# Shaping a minibinder against a MarR-family regulator

An arginine projects from one of the target's helices, offering a positive charge amid a surface of tyrosines, lysines and small hydrophobic patches. The target is a MarR-family DNA-binding transcriptional regulator from Pseudomonadota, and the binder is a helical miniprotein of 84 residues.

Target sequence: MAPREPQPDEKGTSSGQATQDLPDILNGALGYAIKRAQVHAYELFYKSFGQDTISPARLTALTFISNNAGITQSALAQKLNISRAGIVKVVDRLEAMNLIERRAKKGDRRSYSLYLTEPGKDELSWLAKQTQKYETLLASNLNDTEREQLITLLEKMISPDTQPQT

Starting binder sequence: FKGMTAEELRNDKRYREYMTKLAYVYGSDLEKVSQAISSFFGADIDGVREFVKRISPEAEFADEFHYKLKNNEDFQKFLLSQQQ

A model of the two together, with the target as the first chain:
Amino acid sequence: MAPREPQPDEKGTSSGQATQDLPDILNGALGYAIKRAQVHAYELFYKSFGQDTISPARLTALTFISNNAGITQSALAQKLNISRAGIVKVVDRLEAMNLIERRAKKGDRRSYSLYLTEPGKDELSWLAKQTQKYETLLASNLNDTEREQLITLLEKMISPDTQPQT
Amino acid sequence: FKGMTAEELRNDKRYREYMTKLAYVYGSDLEKVSQAISSFFGADIDGVREFVKRISPEAEFADEFHYKLKNNEDFQKFLLSQQQ
């Protein structure tokens, strides 16, 4: 019985050259490396927390509101570095989940102040515990020194040299 | 991708890498995302647009949108049904 010739299975339904249509500048690019890491972190997050749980963005927003009770929606958007449309979606979703409430700011026309509800505080406590487990998995291929160095370098990279005036 | 199941597509290295590059290059430009997917998979553009339209409101950020699109089983089945 002769060995069968290699079957070219990978030329079936996919174009092996399709990635050639996107810019080749992605090889070795720092921005793309960061994007790949972000994609990996999202996959691990939903695997760890479940598909129907809070997103990384909503967890981050809850954390900022907890640490800054009464933060305005516009101030929260700045801390998250997201657009006005983006923050509206985040806040509306958190309010619909009964995790935050908005209160009218006294005479201020800028926006509402944001506070955790009691369910929001309980949810954040549980998420904080799960986040510790998730962070361990996320860094599992790094030793402690590498983890600390990576965080330091990322913070250095995003350090503001161009903070807007106001 | 012809002949794959949705699970096989979701785990396919080429699929995962393409969807990541797509997210990086086009971000929140949902029409460009739709056009790129249609071209790469040979899928009907209006069908792709319908999935993008359905999934976009479920996400607050482009990154969440791209995660949800890439991992949507009905979307994977749609793409596979379009393979020639």

All structures and outcomes here are computed predictions, plausible but untested by experiment.

That arginine, target Arg58, initially forms salt bridges with binder Glu60 and Glu64. The binder's helix 5 runs past target Tyr42, while its helix 2 rests against target Leu22, Leu26 and Tyr32. Each round changes the best binder so far, called the reference, and is judged against it.

## Round 1: Thr20→Leu

Binder Thr20, in helix 2, rests against target Tyr32. With leucine in its place, the binder is predicted to bind less well, and the change is dropped. No reliable arrangement of the complex emerges, so the reason is uncertain, but leucine may be too bulky for this spot.

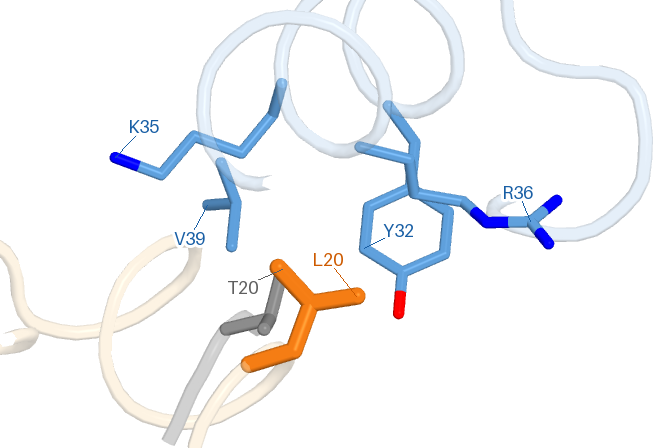
Thr20→Leu, with the old side chain in gray, the new one in orange, and target Tyr32, Lys35, Arg36 and Val39 in blue. These views use one predicted model apiece and draw its polar contacts as dashes; a bond that most other predictions lack is treated as absent in the text.

## Round 2: Thr20→Glu/Asp63→Ile/Tyr67→Leu

Along with Thr20, two helix 5 residues change. Binder Asp63 pairs with target Lys35 and touches Gln38 and Tyr42. Binder Tyr67 lies against target Tyr42, Glu43 and Tyr46 and hydrogen-bonds to Gln51.

The combination is predicted to strongly disfavor complex formation, so the reference stays. The new contacts are unresolved. Aliphatic side chains can supply neither the salt bridge nor the hydrogen bond, which may explain the loss, though no single change can be blamed.

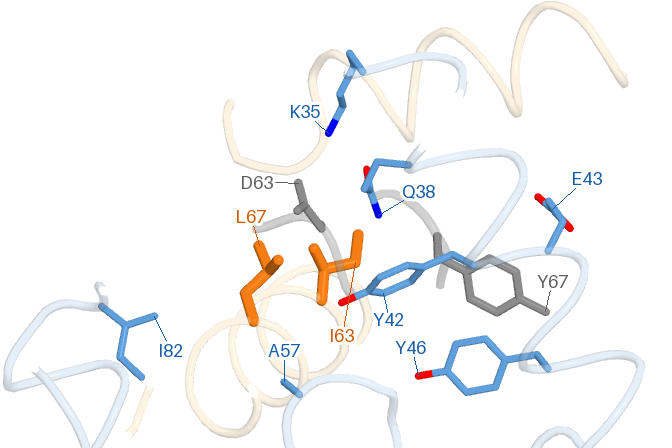
Tyr67→Leu and Asp63→Ile laid onto the earlier pose, near target Lys35, Gln38, Tyr42, Glu43 and Tyr46.

## Round 3: Ala23→Met

Binder Ala23, in helix 2, only grazes target Lys35. In silico, the variant's affinity declines relative to the reference, and alanine stays. The variant cannot be placed with confidence; perhaps a long side chain holds the helix away from the target.

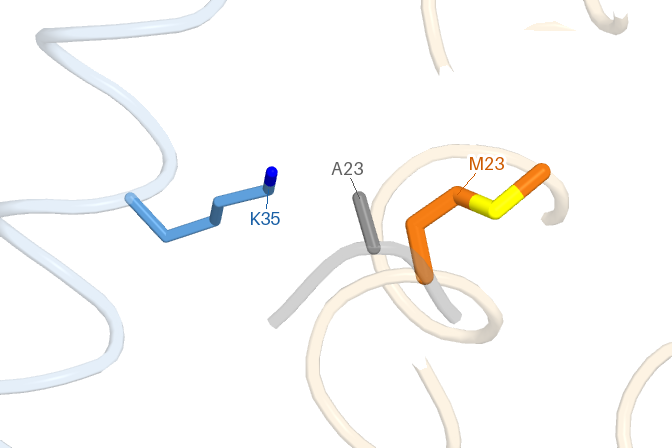
Ala23→Met beside target Lys35.

## Round 4: Tyr24→Met/Asp63→Tyr/Glu64→Leu

Binder Tyr24, in helix 2, nestles among target Leu26, Gly31, Tyr32 and Lys35. Binder Asp63 and Glu64 pair with target Lys35 and Arg58, respectively.

Taken together, the changes appear to weaken modelled binding greatly and are discarded. There is no dependable structure to inspect, but losing a well-seated ring along with two complementary charges is a plausible cause.

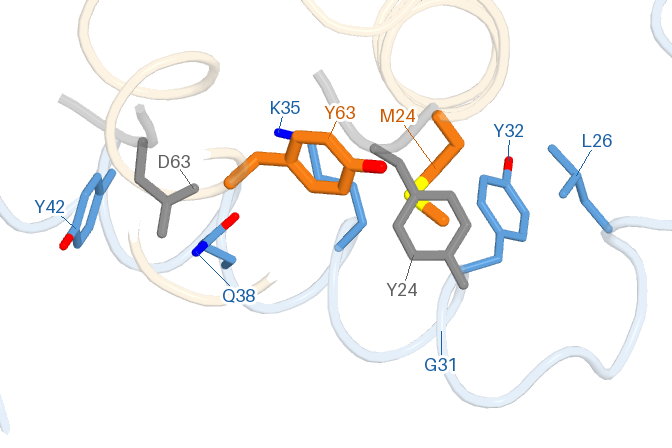
Tyr24→Met and Asp63→Tyr with target Leu26, Gly31, Tyr32, Lys35, Gln38 and Tyr42.

## Round 5: Tyr18→Phe

Binder Tyr18, in helix 2, leans on target Leu22, and this change removes only its hydroxyl. The variant is expected to gain affinity and becomes the reference. The binder shifts, leaving Phe18 without a consistent target partner, so the contacts do not explain the gain.

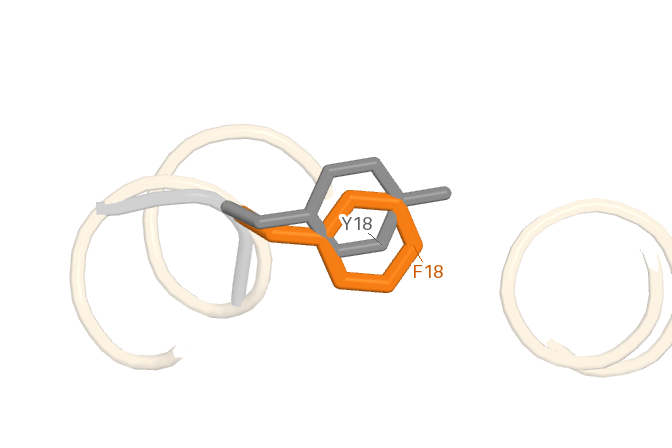
Tyr18→Phe with the old binder laid onto the new pose and no target residue near enough to draw.

## Round 6: Phe61→Asn

Binder Phe61, in the loop before helix 5, contacts target Ala57 and Ile82. With asparagine there, the binder is predicted to bind much better, and the change is carried forward.

Asn61 merely brushes target Tyr42 and Ala57. The binder moves, and its Glu64 loses the salt bridge to target Arg58. The contacts alone do not account for so large a gain. One possibility is that the bulky ring keeps the rest of the binder from settling, whereas a small polar residue suits the loop.

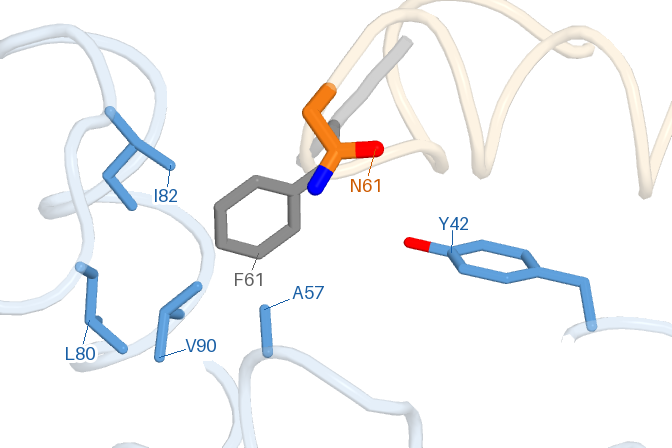
Phe61→Asn near target Tyr42, Ala57, Leu80, Ile82 and Val90.

## Round 7: Glu64→Lys

Binder Glu64 now makes only glancing contact with target Tyr42, Tyr46 and Ser55. Reversing its charge is computed to disfavor complex formation severely, so glutamate stays. Although the variant has no trustworthy pose, lysine would probably be repelled by nearby target Arg58. Charge can matter even without a direct salt bridge.

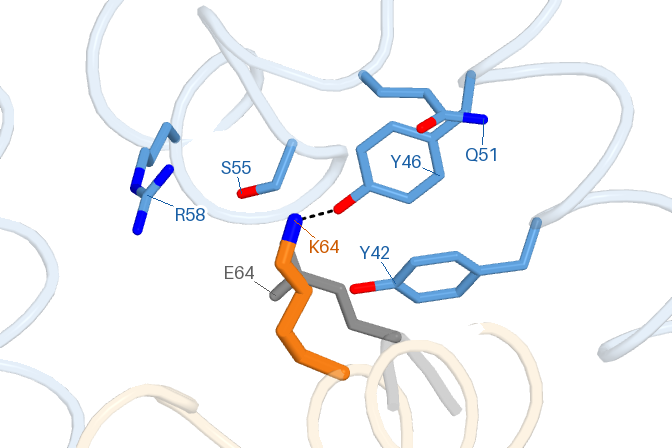
Glu64→Lys among target Tyr42, Tyr46, Gln51, Ser55 and Arg58.

## Round 8: Ser39→Asp

Binder Ser39, in helix 3, skims target Gly16. In silico, affinity is on par with the reference, which is retained. Asp39 finds no lasting partner, while a shift brings binder Lys21 against target Leu22. Position 39 seems peripheral.

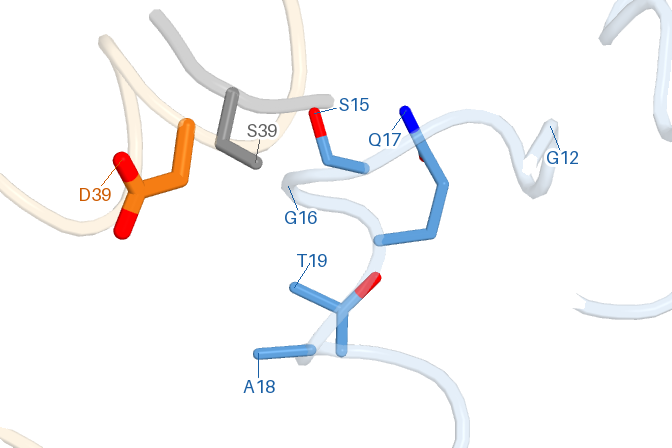
Ser39→Asp near target Ser15, Gly16, Gln17, Ala18 and Thr19.

## Round 9: Glu60→Tyr

Binder Glu60, a loop residue, forms a salt bridge with target Arg58, hydrogen-bonds to Ser55 and lies against Lys89 and Val90. On its own, the change appears to weaken predicted binding and is not kept.

In a shifted pose, Tyr60 hydrogen-bonds to target Tyr42 and the Ala57 backbone, and touches Ser55, Ala57, Gly86, Lys89 and Val90. Binder Pro57 adds a backbone hydrogen bond to target Lys89. These additions apparently fail to repay the lost charge pairing.

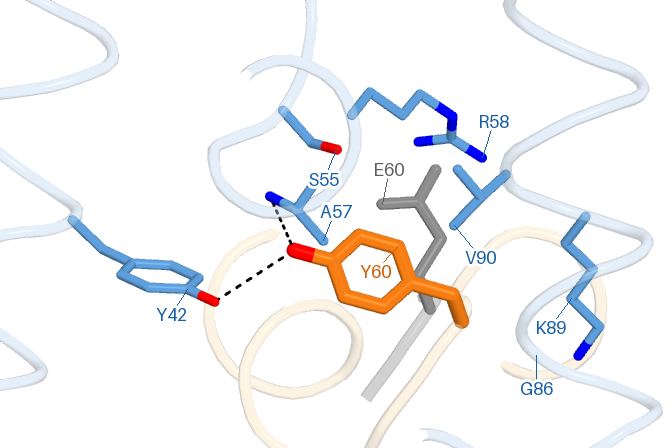
Glu60→Tyr with target Tyr42, Ser55, Ala57, Arg58, Lys89 and Val90.

## Round 10: Ala36→Ser

Binder Ala36, in helix 3, has no regular contact with the target. The variant is expected to keep about the same affinity, and the reference stands. The binder shifts so that Ser36 just reaches target Leu22, which binder Lys21 also meets. Neither contact seems to count for much.

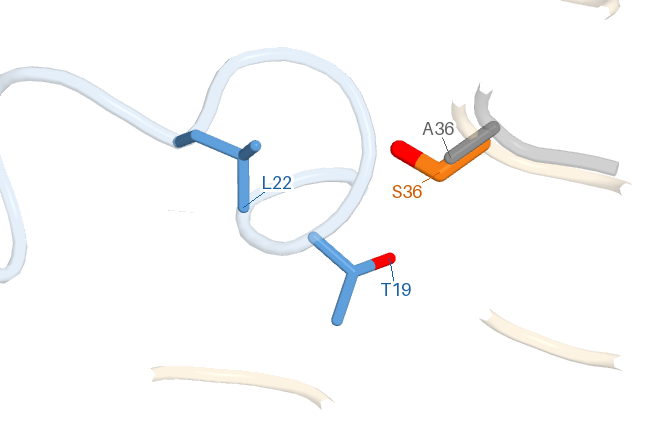
Ala36→Ser beside target Thr19 and Leu22.

## Round 11: Arg54→Lys

Binder Arg54, in helix 4, does not engage the target. With lysine in place, predicted binding is much the same, so the change is set aside. The pose moves, but Lys54 is equally unengaged. Keeping the same charge outside the interface presumably alters little.

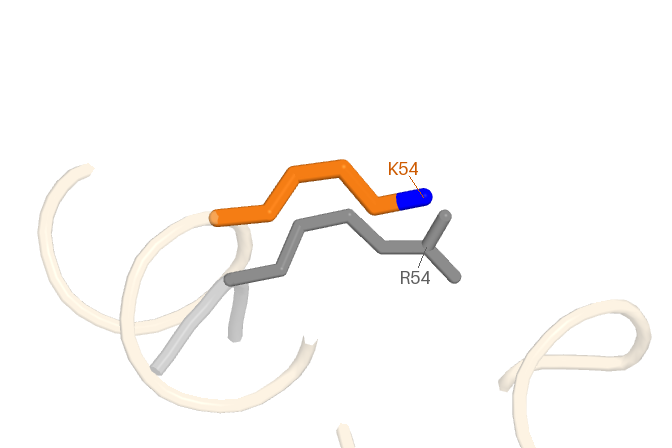
Arg54→Lys, with no target residue close enough to show.

## Round 12: Arg16→Asn/Phe18→Ile/Ala43→Glu

In the current reference, binder Phe18 touches target Thr19, while binder Arg16 in helix 2 and Ala43 in a loop lack steady partners. The set likely leaves modelled complex formation about unchanged and is not adopted.

None of the new residues holds on to the target, and binder Glu60 loses its close packing against target Arg58 as the pose shifts. A ring at position 18 seems dispensable, although opposing effects could be cancelling.

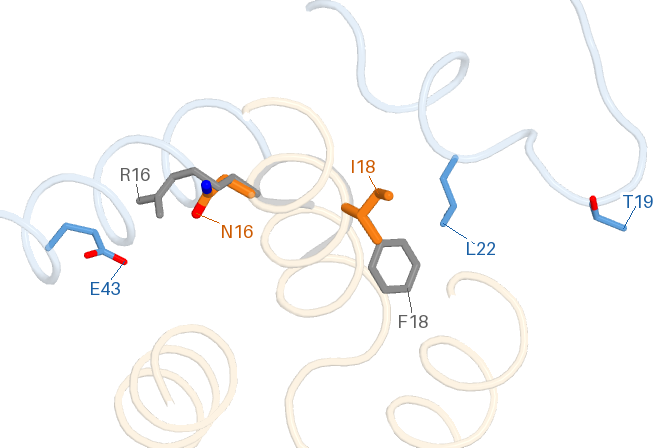
Phe18→Ile and Arg16→Asn with target Thr19, Leu22 and Glu43.

## Round 13: Asp44→Trp

Binder Asp44 sits in a loop and has no stable target contact. In silico, affinity falls far below that of the reference, and aspartate stays. No convincing pose results, and the contacts offer no explanation. Tryptophan might disturb the binder's own loop.

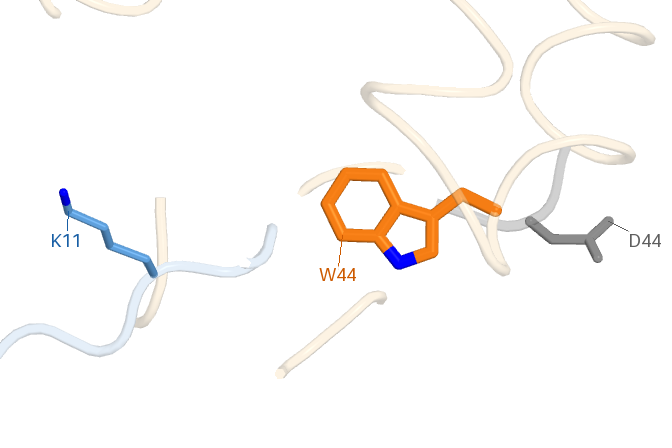
Asp44→Trp near target Lys11.

## Round 14: Ala36→Leu/Glu64→Arg/Asn71→Lys

Binder Ala36 has no steady partner, Glu64 grazes target Tyr42, Tyr46 and Ser55, and binder Asn71 in helix 5 hydrogen-bonds to target Glu43. Together, the changes appear to cut predicted binding sharply and are rejected.

The new contacts cannot be assigned, nor the effects separated. Still, the result echoes round 7, consistent with positive charge being unwelcome at position 64.

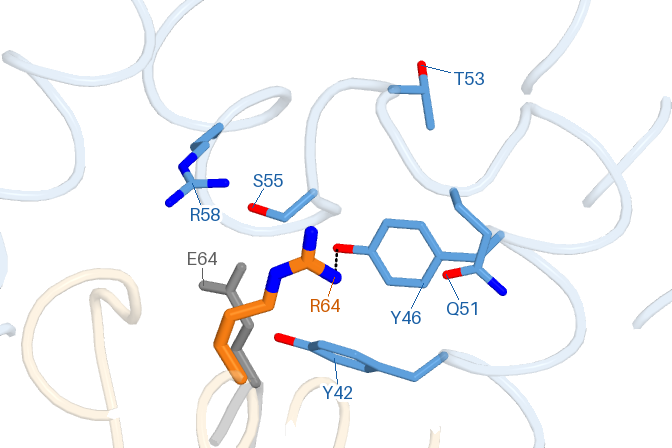
Glu64→Arg among target Tyr42, Tyr46, Gln51, Ser55 and Arg58.

## Round 15: Pro57→Ala

Binder Pro57, in helix 4, lightly touches target Lys89. The variant is expected to roughly match the reference in affinity, so proline stays. Binder Ala57 brushes target Lys89 and Arg93, and a shift lets binder Glu60 pack and form a salt bridge with Arg93. That bridge may add little because charged groups must give up water to pair.

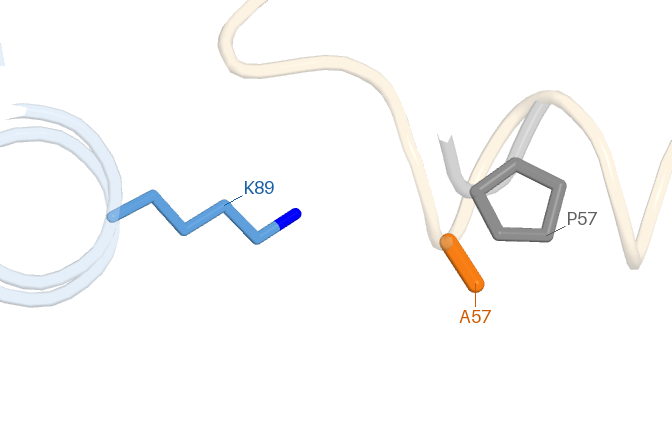
Pro57→Ala beside target Lys89.

## Round 16: Ala36→Leu/Phe40→Ile/Glu60→Ile

In helix 3, binder Ala36 is unengaged and Phe40 grazes target Thr19. Binder Glu60 holds target Ser55, Arg58, Lys89 and Val90. With all three replaced, the binder is predicted to bind far worse, and the reference stands.

Leu36 meets target Leu22, Ile40 meets target Ala18 and Asp21, and Ile60 meets target Ala57 and Val90. In the shifted pose, binder Lys21 replaces Val25 against target Leu22, binder Pro57 makes a backbone hydrogen bond to target Lys89, and binder Glu64 pairs again with target Arg58. Given round 9, losing Glu60 is a reasonable suspect, though the other changes may contribute.

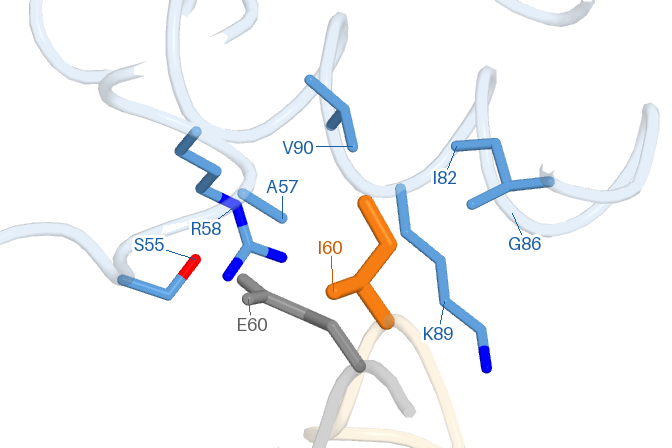
Glu60→Ile with target Ser55, Ala57, Arg58, Lys89 and Val90.

## Round 17: Pro57→Ala/Lys68→Met/Glu73→Pro

Binder Pro57 just reaches target Lys89, while binder Lys68 in helix 5 and Glu73 in helix 6 make no steady contact. The combination is predicted to favor complex formation and becomes the reference.

Binder Ala57 now forms a backbone hydrogen bond to target Lys89. As the pose shifts, binder Glu58 forms a salt bridge with target Arg93, binder Glu60 settles against that arginine, and binder Lys21 meets target Leu22. Met68 and Pro73 remain off the interface. Since Pro57→Ala alone is neutral, one or both probably contribute indirectly, perhaps through the binder's shape.

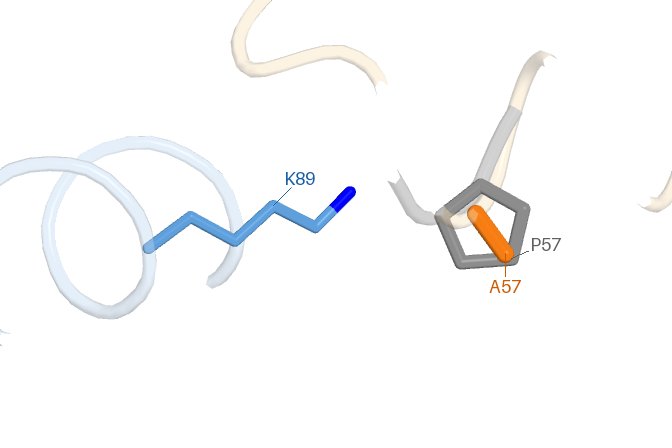
Pro57→Ala beside target Lys89, with the old binder laid onto the new pose.

## What this target wants from a binder

The best design carries Tyr18→Phe/Pro57→Ala/Phe61→Asn/Lys68→Met/Glu73→Pro. Its interface is modelled with confidence, and it is predicted to bind far better than the starting binder.

Final binder sequence: FKGMTAEELRNDKRYREFMTKLAYVYGSDLEKVSQAISSFFGADIDGVREFVKRISAEAENADEFHYMLKNNPDFQKFLLSQQQ

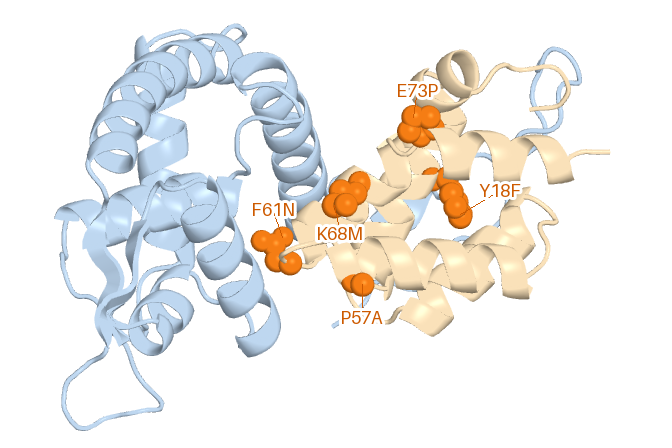
The final complex, with the target in pale blue, the binder in pale orange, and side chains that differ from the start as orange spheres.

The predictions favor an acidic binder segment facing the target's basic patch. Binder Glu60 pairs with target Arg58 and Arg93 and hydrogen-bonds to Ser55, binder Glu58 also engages target Arg93, and the neighboring binder backbone hydrogen-bonds to target Lys89. At binder position 61, small, polar asparagine is strongly preferred to phenylalanine.

On helix 5, the favored design pairs Asp63 with target Lys35, lays Tyr67 against target Tyr42 and Tyr46, and offers Lys70 and Asn71 to target Glu43. On helix 2, it seats Tyr24 by target Leu26 and Tyr32 and keeps positions 20 and 23 small. The case for binder Tyr24, Asp63 and Tyr67 rests on contacts and combined changes only. At position 18, phenylalanine is favored over tyrosine for reasons that remain unclear.

The predictions argue against larger side chains at binder positions 20 and 23, positive charge at 64, tryptophan at 44, and trading the interface carboxylates for hydrophobic groups, even when the replacement makes new contacts.